The target is a cupin domain-containing protein from Corynebacterium ammoniagenes.

Target sequence: MVEFASAPRVDLGGAGIVERLITPPTQRDIQIIHMTVDGHGHGEEEPYTMNCTTESVHVITGSFVVRTSAEEFTLAAGDTLTFPGAEPHTWRNPTGEKAEVLWVLTGVS

Starting antibody Fv, numbered sequentially along each chain: VH: QVQLVESGGGLVKPGGSLRLSCVSSGFTSIIFYSSWVRQAPGGGLEWVANIKVFRNGKYYVDSVKGRFTSSRDNTKNSLFLQLNSLRAEDTGIYYCTRANETDENWGQGTLVTVSS VL: DVVLTQSPLSLPVILGQPASISCRSSQSLLDSEGDTFLNWFQQRPGQSPRRLIYKVSNRDSGVPERFSGSGSGTDFTLEISRVEAEDVGIYYCMQSLQISWTFGQGTKVEIK

A model of the two together, with the target as the first chain:
Amino acid sequence: MVEFASAPRVDLGGAGIVERLITPPTQRDIQIIHMTVDGHGHGEEEPYTMNCTTESVHVITGSFVVRTSAEEFTLAAGDTLTFPGAEPHTWRNPTGEKAEVLWVLTGVS
Amino acid sequence: QVQLVESGGGLVKPGGSLRLSCVSSGFTSIIFYSSWVRQAPGGGLEWVANIKVFRNGKYYVDSVKGRFTSSRDNTKNSLFLQLNSLRAEDTGIYYCTRANETDENWGQGTLVTVSS
Amino acid sequence: DVVLTQSPLSLPVILGQPASISCRSSQSLLDSEGDTFLNWFQQRPGQSPRRLIYKVSNRDSGVPERFSGSGSGTDFTLEISRVEAEDVGIYYCMQSLQISWTFGQGTKVEIK
């Protein structure tokens, strides 16, 4: 069991993005990252990939945009997008309100 | 037992290039960050590059932006630092580090000497 | 950039006695989630650095209990409750709040 209040930070700080690893760090089969993003916050300027088999993002609150190599997806609260770890992507919070999402990674290497 | 081993340092003339490698083993937990840190002769520590594992974010100290590039090969547990357009002030020992929140591991360092 | 200023820069110590190192940050290291990103490192002679303390007061795995960190905002302290011969070396504070992570200038600890 991982208590949220004591979950380790995995963000680099200073950018209005807070990421916590909410699964045991030894569980390579699945990892879940809780992320909050201040209004109009965004990820990497260049699209990136993850070293995992499959990646999903689920929106808890707010709105969230994911841009893949071919297409852009606007997610509302409750929406989920699933794509291969090798799929280049980036993301942004398109509104001025804080967004809250879960990233789910399977087969983390 | 966690091990990190750097290699690729050496003597090079100003304007030259080197490629540093860091091979790791023995980790039982997911790594959160990997970094390169350098130390000039008789000097303090300077953080050079940071790599966020989950987001593939890469960040560099201003003095090396555009000249140094970090990369990785997770299938070989390897981290790389490409050093281009080297200057005398880049001389020092280069360490790789890999960390989660509770543990930070360092290699032994590899010496880079930039001299005419 | 965040500037970290350590004092003293040289600290002669007596075995078995306490020792203390100060670090002052040019700006607060507290983030919006209530975490403070001040860390302490040790470098023994001829060895690589190692982290002793993360987020002000949390010891890394395997770090002896004689090391403790404290402070808040901009002022931080590393304490060694009973100095041992193996504690000789250079100690650095380091901030990891700003993307441009920075170190203090170092404090050389040596036995009198």
């Amino acid at each position: 069991m991982v208590e949220f209040a004591s979950a380790p930070r995995v963000d680099l700080g200073g950018a209005g993005i807070v990421e916590r690893l909410i699964t045991p760090p030894t569980q390579r089969d699945i990892q879940i990252i809780h992320m909050t993003v201040d209004g109009h916050g965004h990820g990497e300027e260049e699209p990136y990939t993850m070293n995992c088999t499959t990646e999903s993002v689920h929106v808890i609150t707010g709105s969230f945009v994911v841009r893949t190599s071919a297409e852009e997806f606007t997610l509302a609260a409750g929406d989920t997008l699933t794509f291969p770890g090798a799929e280049p992507h980036t993301w942004r919070n398109p509104t001025g309100e804080k967004a809250e999402v879960l990233w789910v990674l399977t087969g983390v290497s | 037992q966690v091990q990190l081993v750097e290699s690729g340092g050496g003597l090079v003339k100003p304007g030259g290039s080197l490629r540093l490698s860091c091979v790791s083993s023995g980790f039982t937990s997911i790594i959160f960050y990997s970094s390169w840190v350098r130390q000039a002769p008789g000097g303090g520590l300077e953080w050079v590059a940071n790599i966020k594992v989950f987001r593939n974010g890469k960040y560099y100290v201003d003095s090396v932006k555009g000249r140094f590039t970090s990369s990785r090969d997770n299938t070989k547990n390897s981290l790389f630092l490409q050093l281009n357009s080297l200057r005398a002030e880049d001389t020092g020992i280069y360490y790789c580090t890999r960390a989660n929140e509770t543990d930070e591991n360092w290699g032994q360092g590899t010496l880079v000497t930039v001299s005419s | 950039d965040v500037v970290l200023t350590q004092s003293p820069l040289s600290l002669p110590v007596i075995l078995g006695q306490p020792a203390s190192i100060s670090c002052r940050s040019s700006q607060s290291l507290l983030d919006s989630e209530g975490d403070t990103f001040l860390n302490w490192f040790q470098q023994r002679p001829g060895q690589s650095p190692r982290r002793l303390i993360y987020k002000v007061s949390n010891r890394d795995s395997g770090v002896p209990e004689r090391f403790s960190g404290s402070g808040s905002g901009t002022d931080f302290t590393l304490e060694i409750s009973r100095v041992e011969a193996e504690d000789v070396g250079i100690y650095y504070c380091m901030q990891s709040l700003q993307i441009s992570w920075t170190f203090g200038q170092g404090t050389k600890v040596e036995i009198k």

All structures and binding outcomes here are computational predictions, and none has been measured.

The first round makes heavy F54L, R55A and G57K in CDR-H2, which together are predicted to stabilize the complex. The pose shifts. Heavy Leu54 trades the phenylalanine's contacts with target Val10, Ile33 and Met50 for packing on Leu12 and a backbone hydrogen bond with Asn51. Heavy Ala55 gives up the arginine's salt bridge to target Glu55 and rests against Leu12 and Tyr48. Heavy Lys57 pairs with target Glu44 and hydrogen-bonds to the Leu12 backbone, while heavy Lys52 gains a salt bridge to target Asp11. Together these plausibly outweigh the lost contacts, including those of CDR-L3. This design becomes the template.

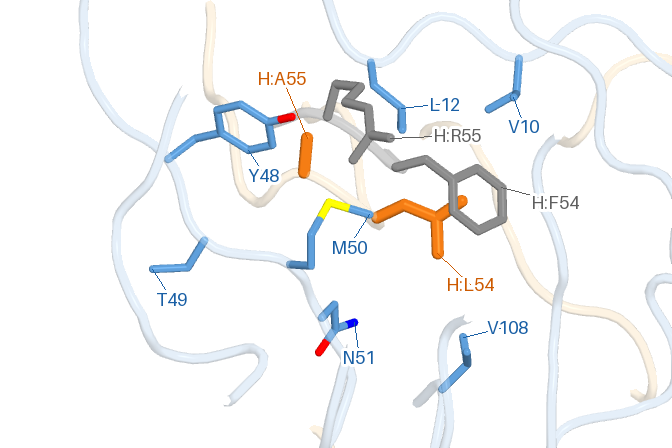
Heavy F54L and R55A near target Leu12, Tyr48, Met50 and Asn51, with old side chains gray, new ones orange and target residues blue. The close-ups each come from a single predicted structure, whose polar contacts are dashed; only those that persist from model to model count as bonds in the text.

Heavy F32Q with Y59L is predicted to diminish binding. Heavy Phe32 lies against a nonpolar patch of target Pro8, Val10 and Leu21, whereas glutamine keeps only Val10 and adds a hydrogen bond to the Arg9 backbone. Heavy Leu59 has no hydroxyl to continue the tyrosine's bond to target Glu44. Either loss could matter, and the template stays.

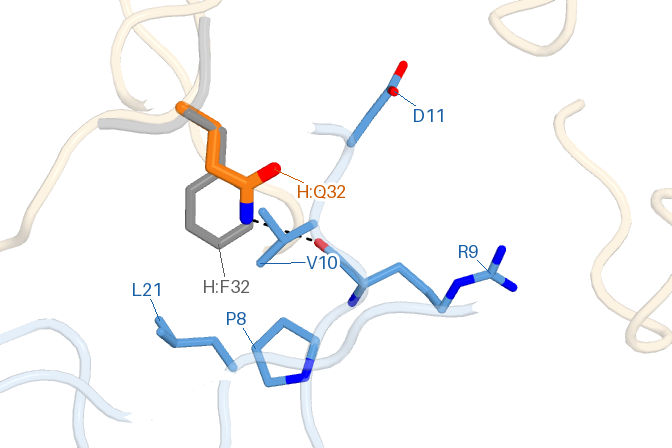
Heavy F32Q beside target Pro8, Arg9, Val10 and Leu21.

The next round, heavy T28G, N56D and K57R, is predicted to destabilize the complex. Heavy position 28 only grazes the target in either form. Heavy Asp56 loses the asparagine's hydrogen bonds to target Thr49, perhaps because a carboxylate cannot donate them. Heavy Arg57 preserves the salt bridge with target Glu44, but bonds to the backbone of Glu46 instead of Leu12. None is kept.

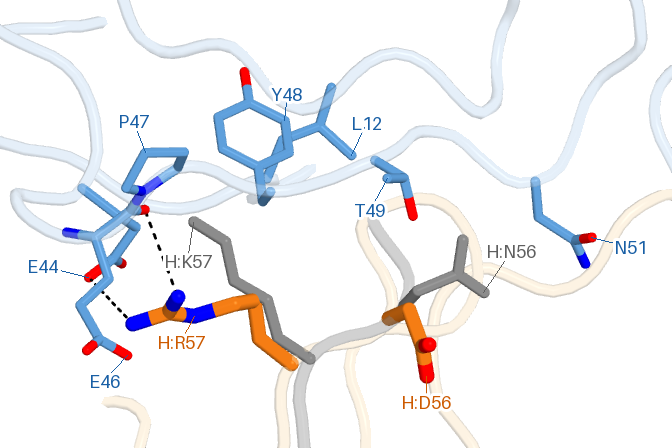
Heavy K57R and N56D with target Leu12, Glu44, Glu46 and Thr49.

A boost in binding is predicted for heavy S29D with light F37Y. Heavy Asp29 stays against target Pro25 and adds a hydrogen bond from its own backbone to Arg28, whose positive charge may also suit an acidic neighbor. Light Phe37 has no stable contact in the template, but tyrosine's hydroxyl reaches target Arg9. Their separate effects are unknown, and both enter the template.

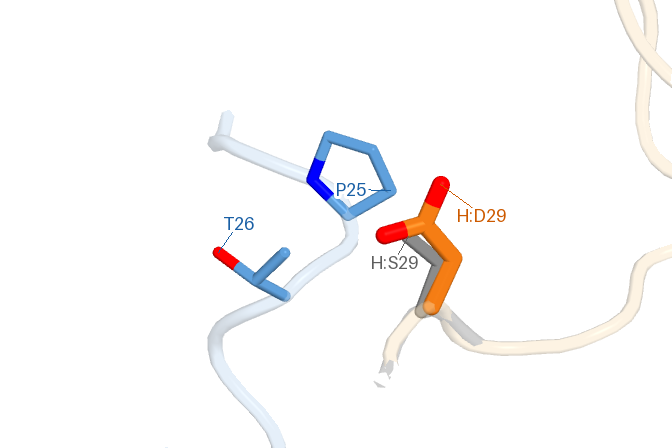
Heavy S29D next to target Pro25 and Thr26.

Heavy L54Y and light Y37D are predicted to destabilize the complex greatly. Heavy Tyr54 touches more of the target, adding Val10 and Ile33, yet heavy Lys52, Ala55 and Lys57 all lose their packing on target Leu12. The larger ring may displace the surrounding loop. Light Asp37 drops the bond to target Arg9 despite its complementary charge, possibly because it is too short. The template is retained.

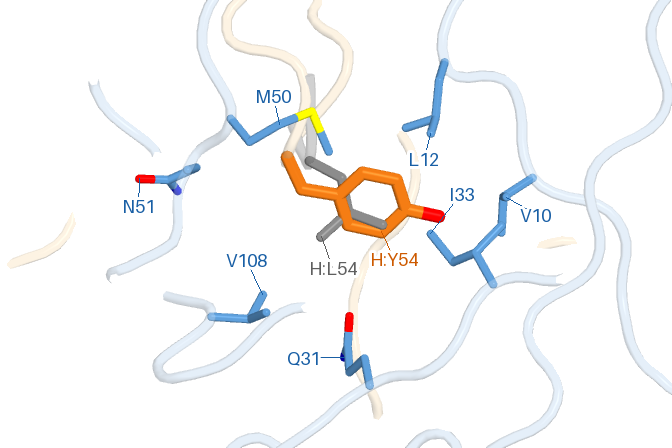
Heavy L54Y among target Val10, Leu12, Ile33 and Met50.

With heavy K52H and light D31E, predicted binding diminishes sharply. Heavy His52, likely neutral, exchanges the lysine's salt bridge with target Asp11 for a hydrogen bond to that residue's backbone. Light Glu31 keeps its charge but loses the salt bridge to target Arg9. Losing both ion pairs may explain the drop, and neither replacement is adopted.

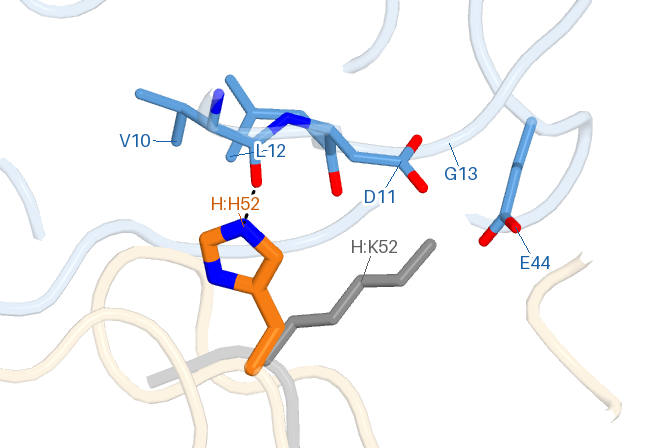
Heavy K52H near target Asp11, Leu12 and Glu44.

Another round combines heavy I30F with light D31E, and the complex is predicted to be strongly destabilized. Heavy Ile30 fits against target Leu21, Pro25 and Gln31. Phenylalanine keeps the backbone hydrogen bond with Pro25 but packs only on Val108, suggesting that a flat ring suits this spot poorly. Light Glu31 does pair with target Arg9 here, so the longer acid does not always break that bridge. The template stands.

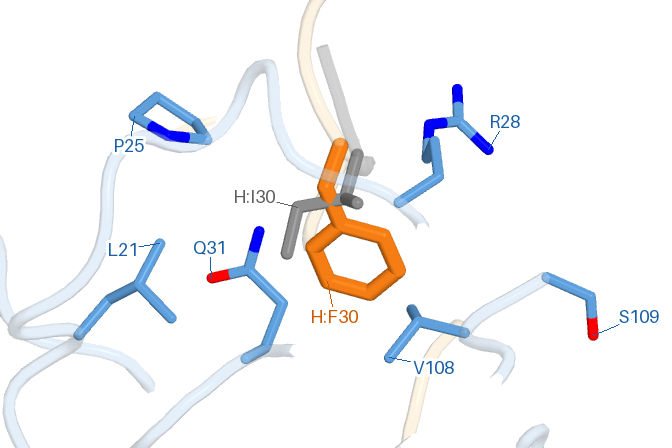
Heavy I30F with target Leu21, Pro25, Gln31 and Val108.

Heavy A55E together with light D35K is expected to diminish binding substantially. Heavy Glu55 leaves target Leu12 and brings a negative charge close to target Glu19. Light Lys35 forfeits the aspartate's salt bridge with target Arg9, and heavy Lys52 also loses its pairing with target Asp11. Both new charges appear mismatched to their surroundings, and both are discarded.

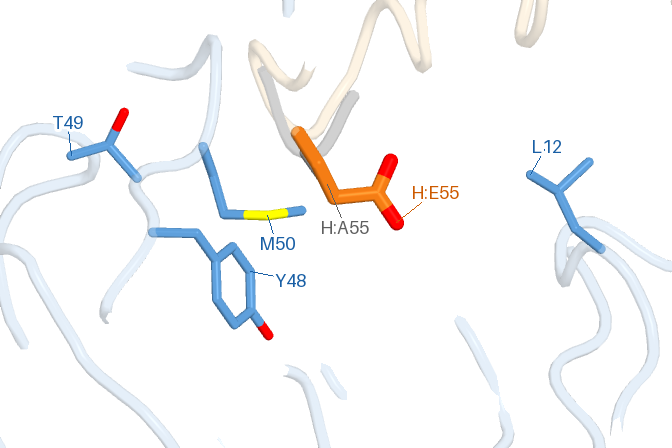
Heavy A55E beside target Leu12, Tyr48 and Met50.

Replacing three tyrosines, through heavy Y33D, heavy Y59P and light Y37H, brings a large predicted destabilization. The tyrosines hydrogen-bond to the backbone of target Asp11, to Glu44 and to Arg9, respectively, and none of their successors holds a lasting contact. Shorter side chains probably cannot span these gaps, and proline may also strain CDR-H2. The template keeps all three.

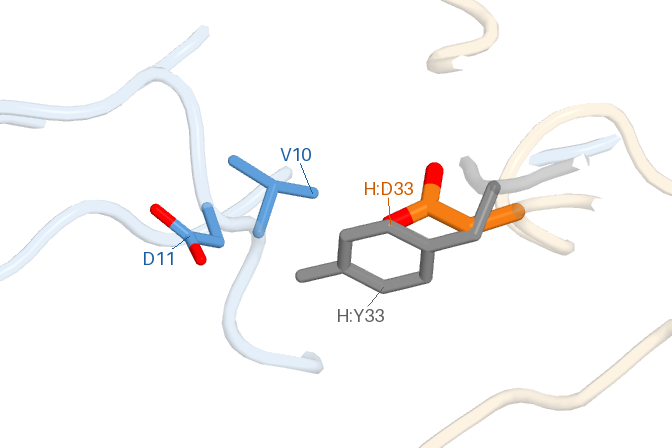
Heavy Y33D near target Val10 and Asp11.

Heavy V53I and A55G are predicted to diminish binding markedly. Heavy position 53 merely brushes target Asn51 before and after. Heavy Gly55 loses the alanine's packing on target Leu12 and Tyr48, and heavy Lys57 comes away from the same two residues. The methyl group may help seat the loop, though an effect of the isoleucine cannot be excluded. The pair is set aside.

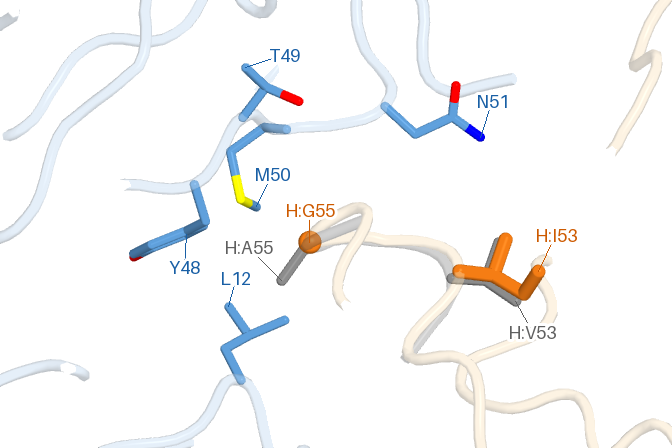
Heavy A55G and V53I with target Leu12, Tyr48 and Asn51.

For heavy K52H, heavy K57H and light D35Y, the prediction is a severely destabilized complex. The antibody takes a different pose, with heavy His52 at target Glu19, heavy His57 at target His42 and Gly43, and light Tyr35 just skimming target Arg20. The salt bridges to target Asp11, Glu44 and Arg9 all disappear, which suggests that they help orient the antibody. The template is unchanged.

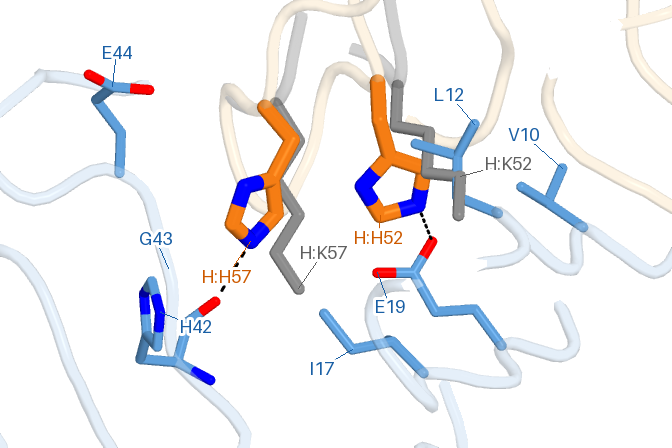
Heavy K57H and K52H near target Glu19, His42 and Glu44, with the old binder laid onto the new pose.

The round with heavy L54D, Y59F and E101D is predicted to diminish binding drastically. No reliable pose emerges, so the new contacts are unknown. In the template, these positions pack on target Leu12 and Met50, hydrogen-bond to Glu44 and touch Pro8, respectively. Burying a charge in the leucine's nonpolar site is one plausible cost, and removing the tyrosine hydroxyl is another. Nothing carries forward.

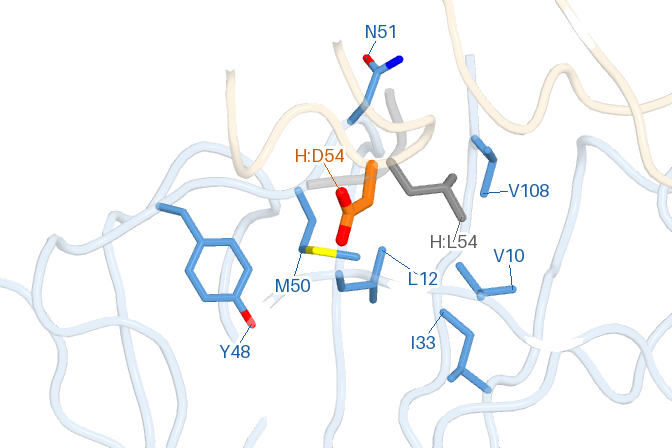
Heavy L54D near target Leu12, Ile33 and Met50, with the variant laid onto the template's pose.

Heavy K52Q with K57N is predicted to destabilize the complex heavily. Heavy Gln52 still touches target Leu12, and heavy Asn57 retains the bond to its backbone, but the salt bridges to target Asp11 and Glu44 vanish. Neutral amides seem unable to stand in for positive charges beside these acids. Both lysines remain in the template.

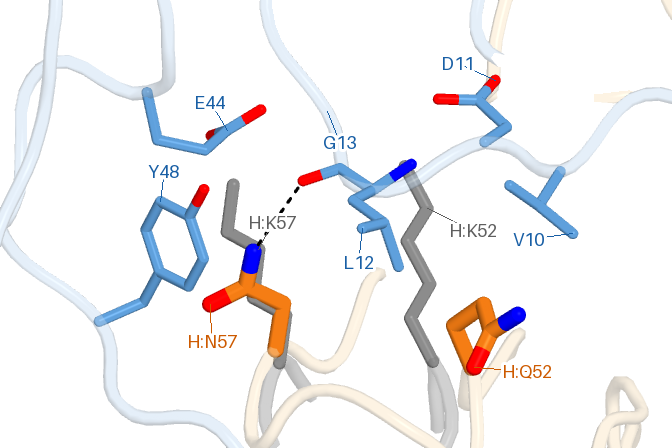
Heavy K57N and K52Q with target Asp11, Leu12, Glu44 and Tyr48.

Predicted binding diminishes with heavy F32Y and K57M. Heavy Tyr32 no longer settles on target Pro8, Val10 and Leu21, perhaps because the patch disfavors a hydroxyl. Heavy Met57 reproduces the lysine's packing but neither its salt bridge to target Glu44 nor its bond to the Leu12 backbone. The template holds.

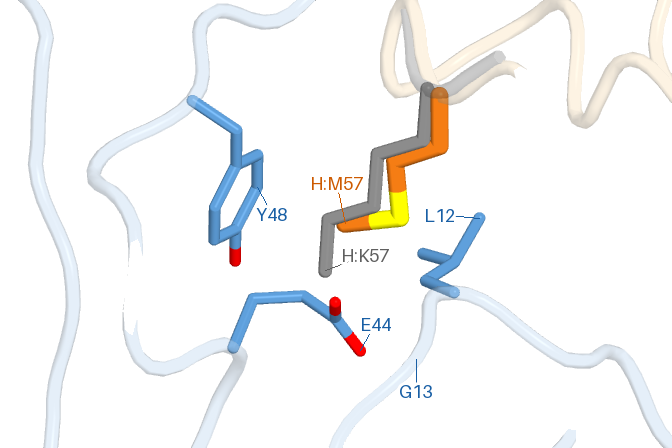
Heavy K57M among target Leu12, Gly13, Glu44 and Tyr48.

Heavy K58I and light S96T are predicted to stabilize the complex. Neither position has a persistent target contact before or after. Elsewhere, heavy Asn56 gains a hydrogen bond to the backbone of target Met50, while heavy Arg98 comes near the like-charged target Arg28. The contacts do not clearly explain the gain, which may be indirect. Both replacements join the template.

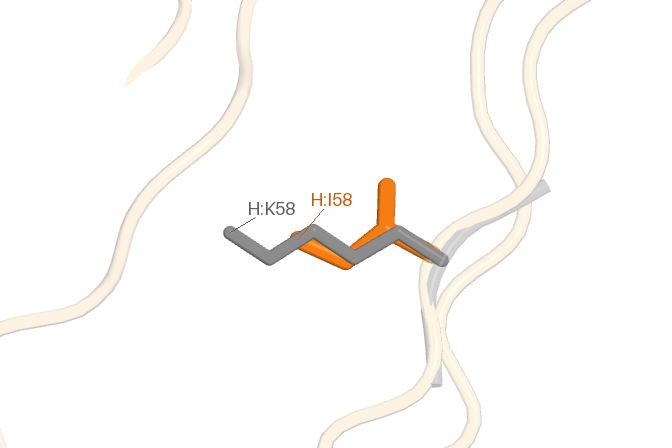
Heavy K58I, with no target residue close enough to be drawn.

That template is the best design overall, predicted with a confident interface to bind far better than the start. It carries heavy S29D, F54L, R55A, G57K and K58I, plus light F37Y and S96T.

Final sequence: VH: QVQLVESGGGLVKPGGSLRLSCVSSGFTDIIFYSSWVRQAPGGGLEWVANIKVLANKIYYVDSVKGRFTSSRDNTKNSLFLQLNSLRAEDTGIYYCTRANETDENWGQGTLVTVSS VL: DVVLTQSPLSLPVILGQPASISCRSSQSLLDSEGDTYLNWFQQRPGQSPRRLIYKVSNRDSGVPERFSGSGSGTDFTLEISRVEAEDVGIYYCMQTLQISWTFGQGTKVEIK

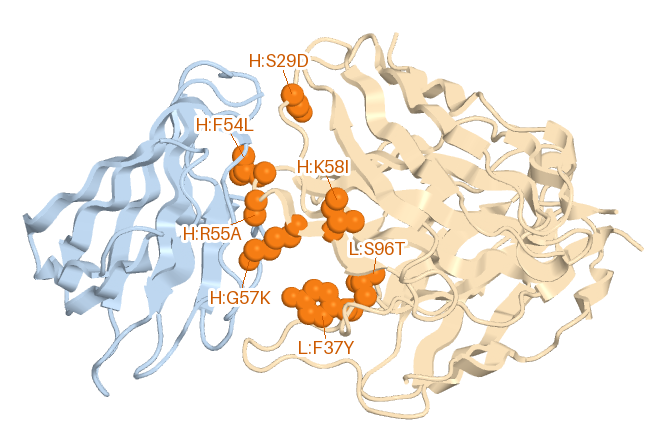
The whole final complex, with the target pale blue, the binder pale orange and side chains that differ from the start as orange spheres.

Because replacements always come in groups, the preferences at single positions are inferences. The predictions favor a CDR-H2 that closes around target Leu12, with a medium aliphatic leucine at heavy 54 and a small alanine at heavy 55. Lysines at heavy 52 and 57 meet target Asp11 and Glu44, and heavy Asn56 hydrogen-bonds along target Thr49 and Met50.

Around this core, the favored residues are branched heavy Ile30 at target Pro25, nonpolar heavy Phe32 at target Leu21, and tyrosines at heavy 33 and 59 reaching the target's Asp11 backbone and Glu44. Light Asp31 and Asp35 supply negative charge for target Arg9. Heavy Asp29 and light Tyr37 also belong to the favored set, although the tyrosine's bond to target Arg9 is absent from the final model.

The predictions disfavor neutralizing either interface lysine, placing acids at heavy 54 to 56, putting rings at heavy 30 or 54, adding polarity at heavy 32, shortening the tyrosines, or removing negative charge from light 35.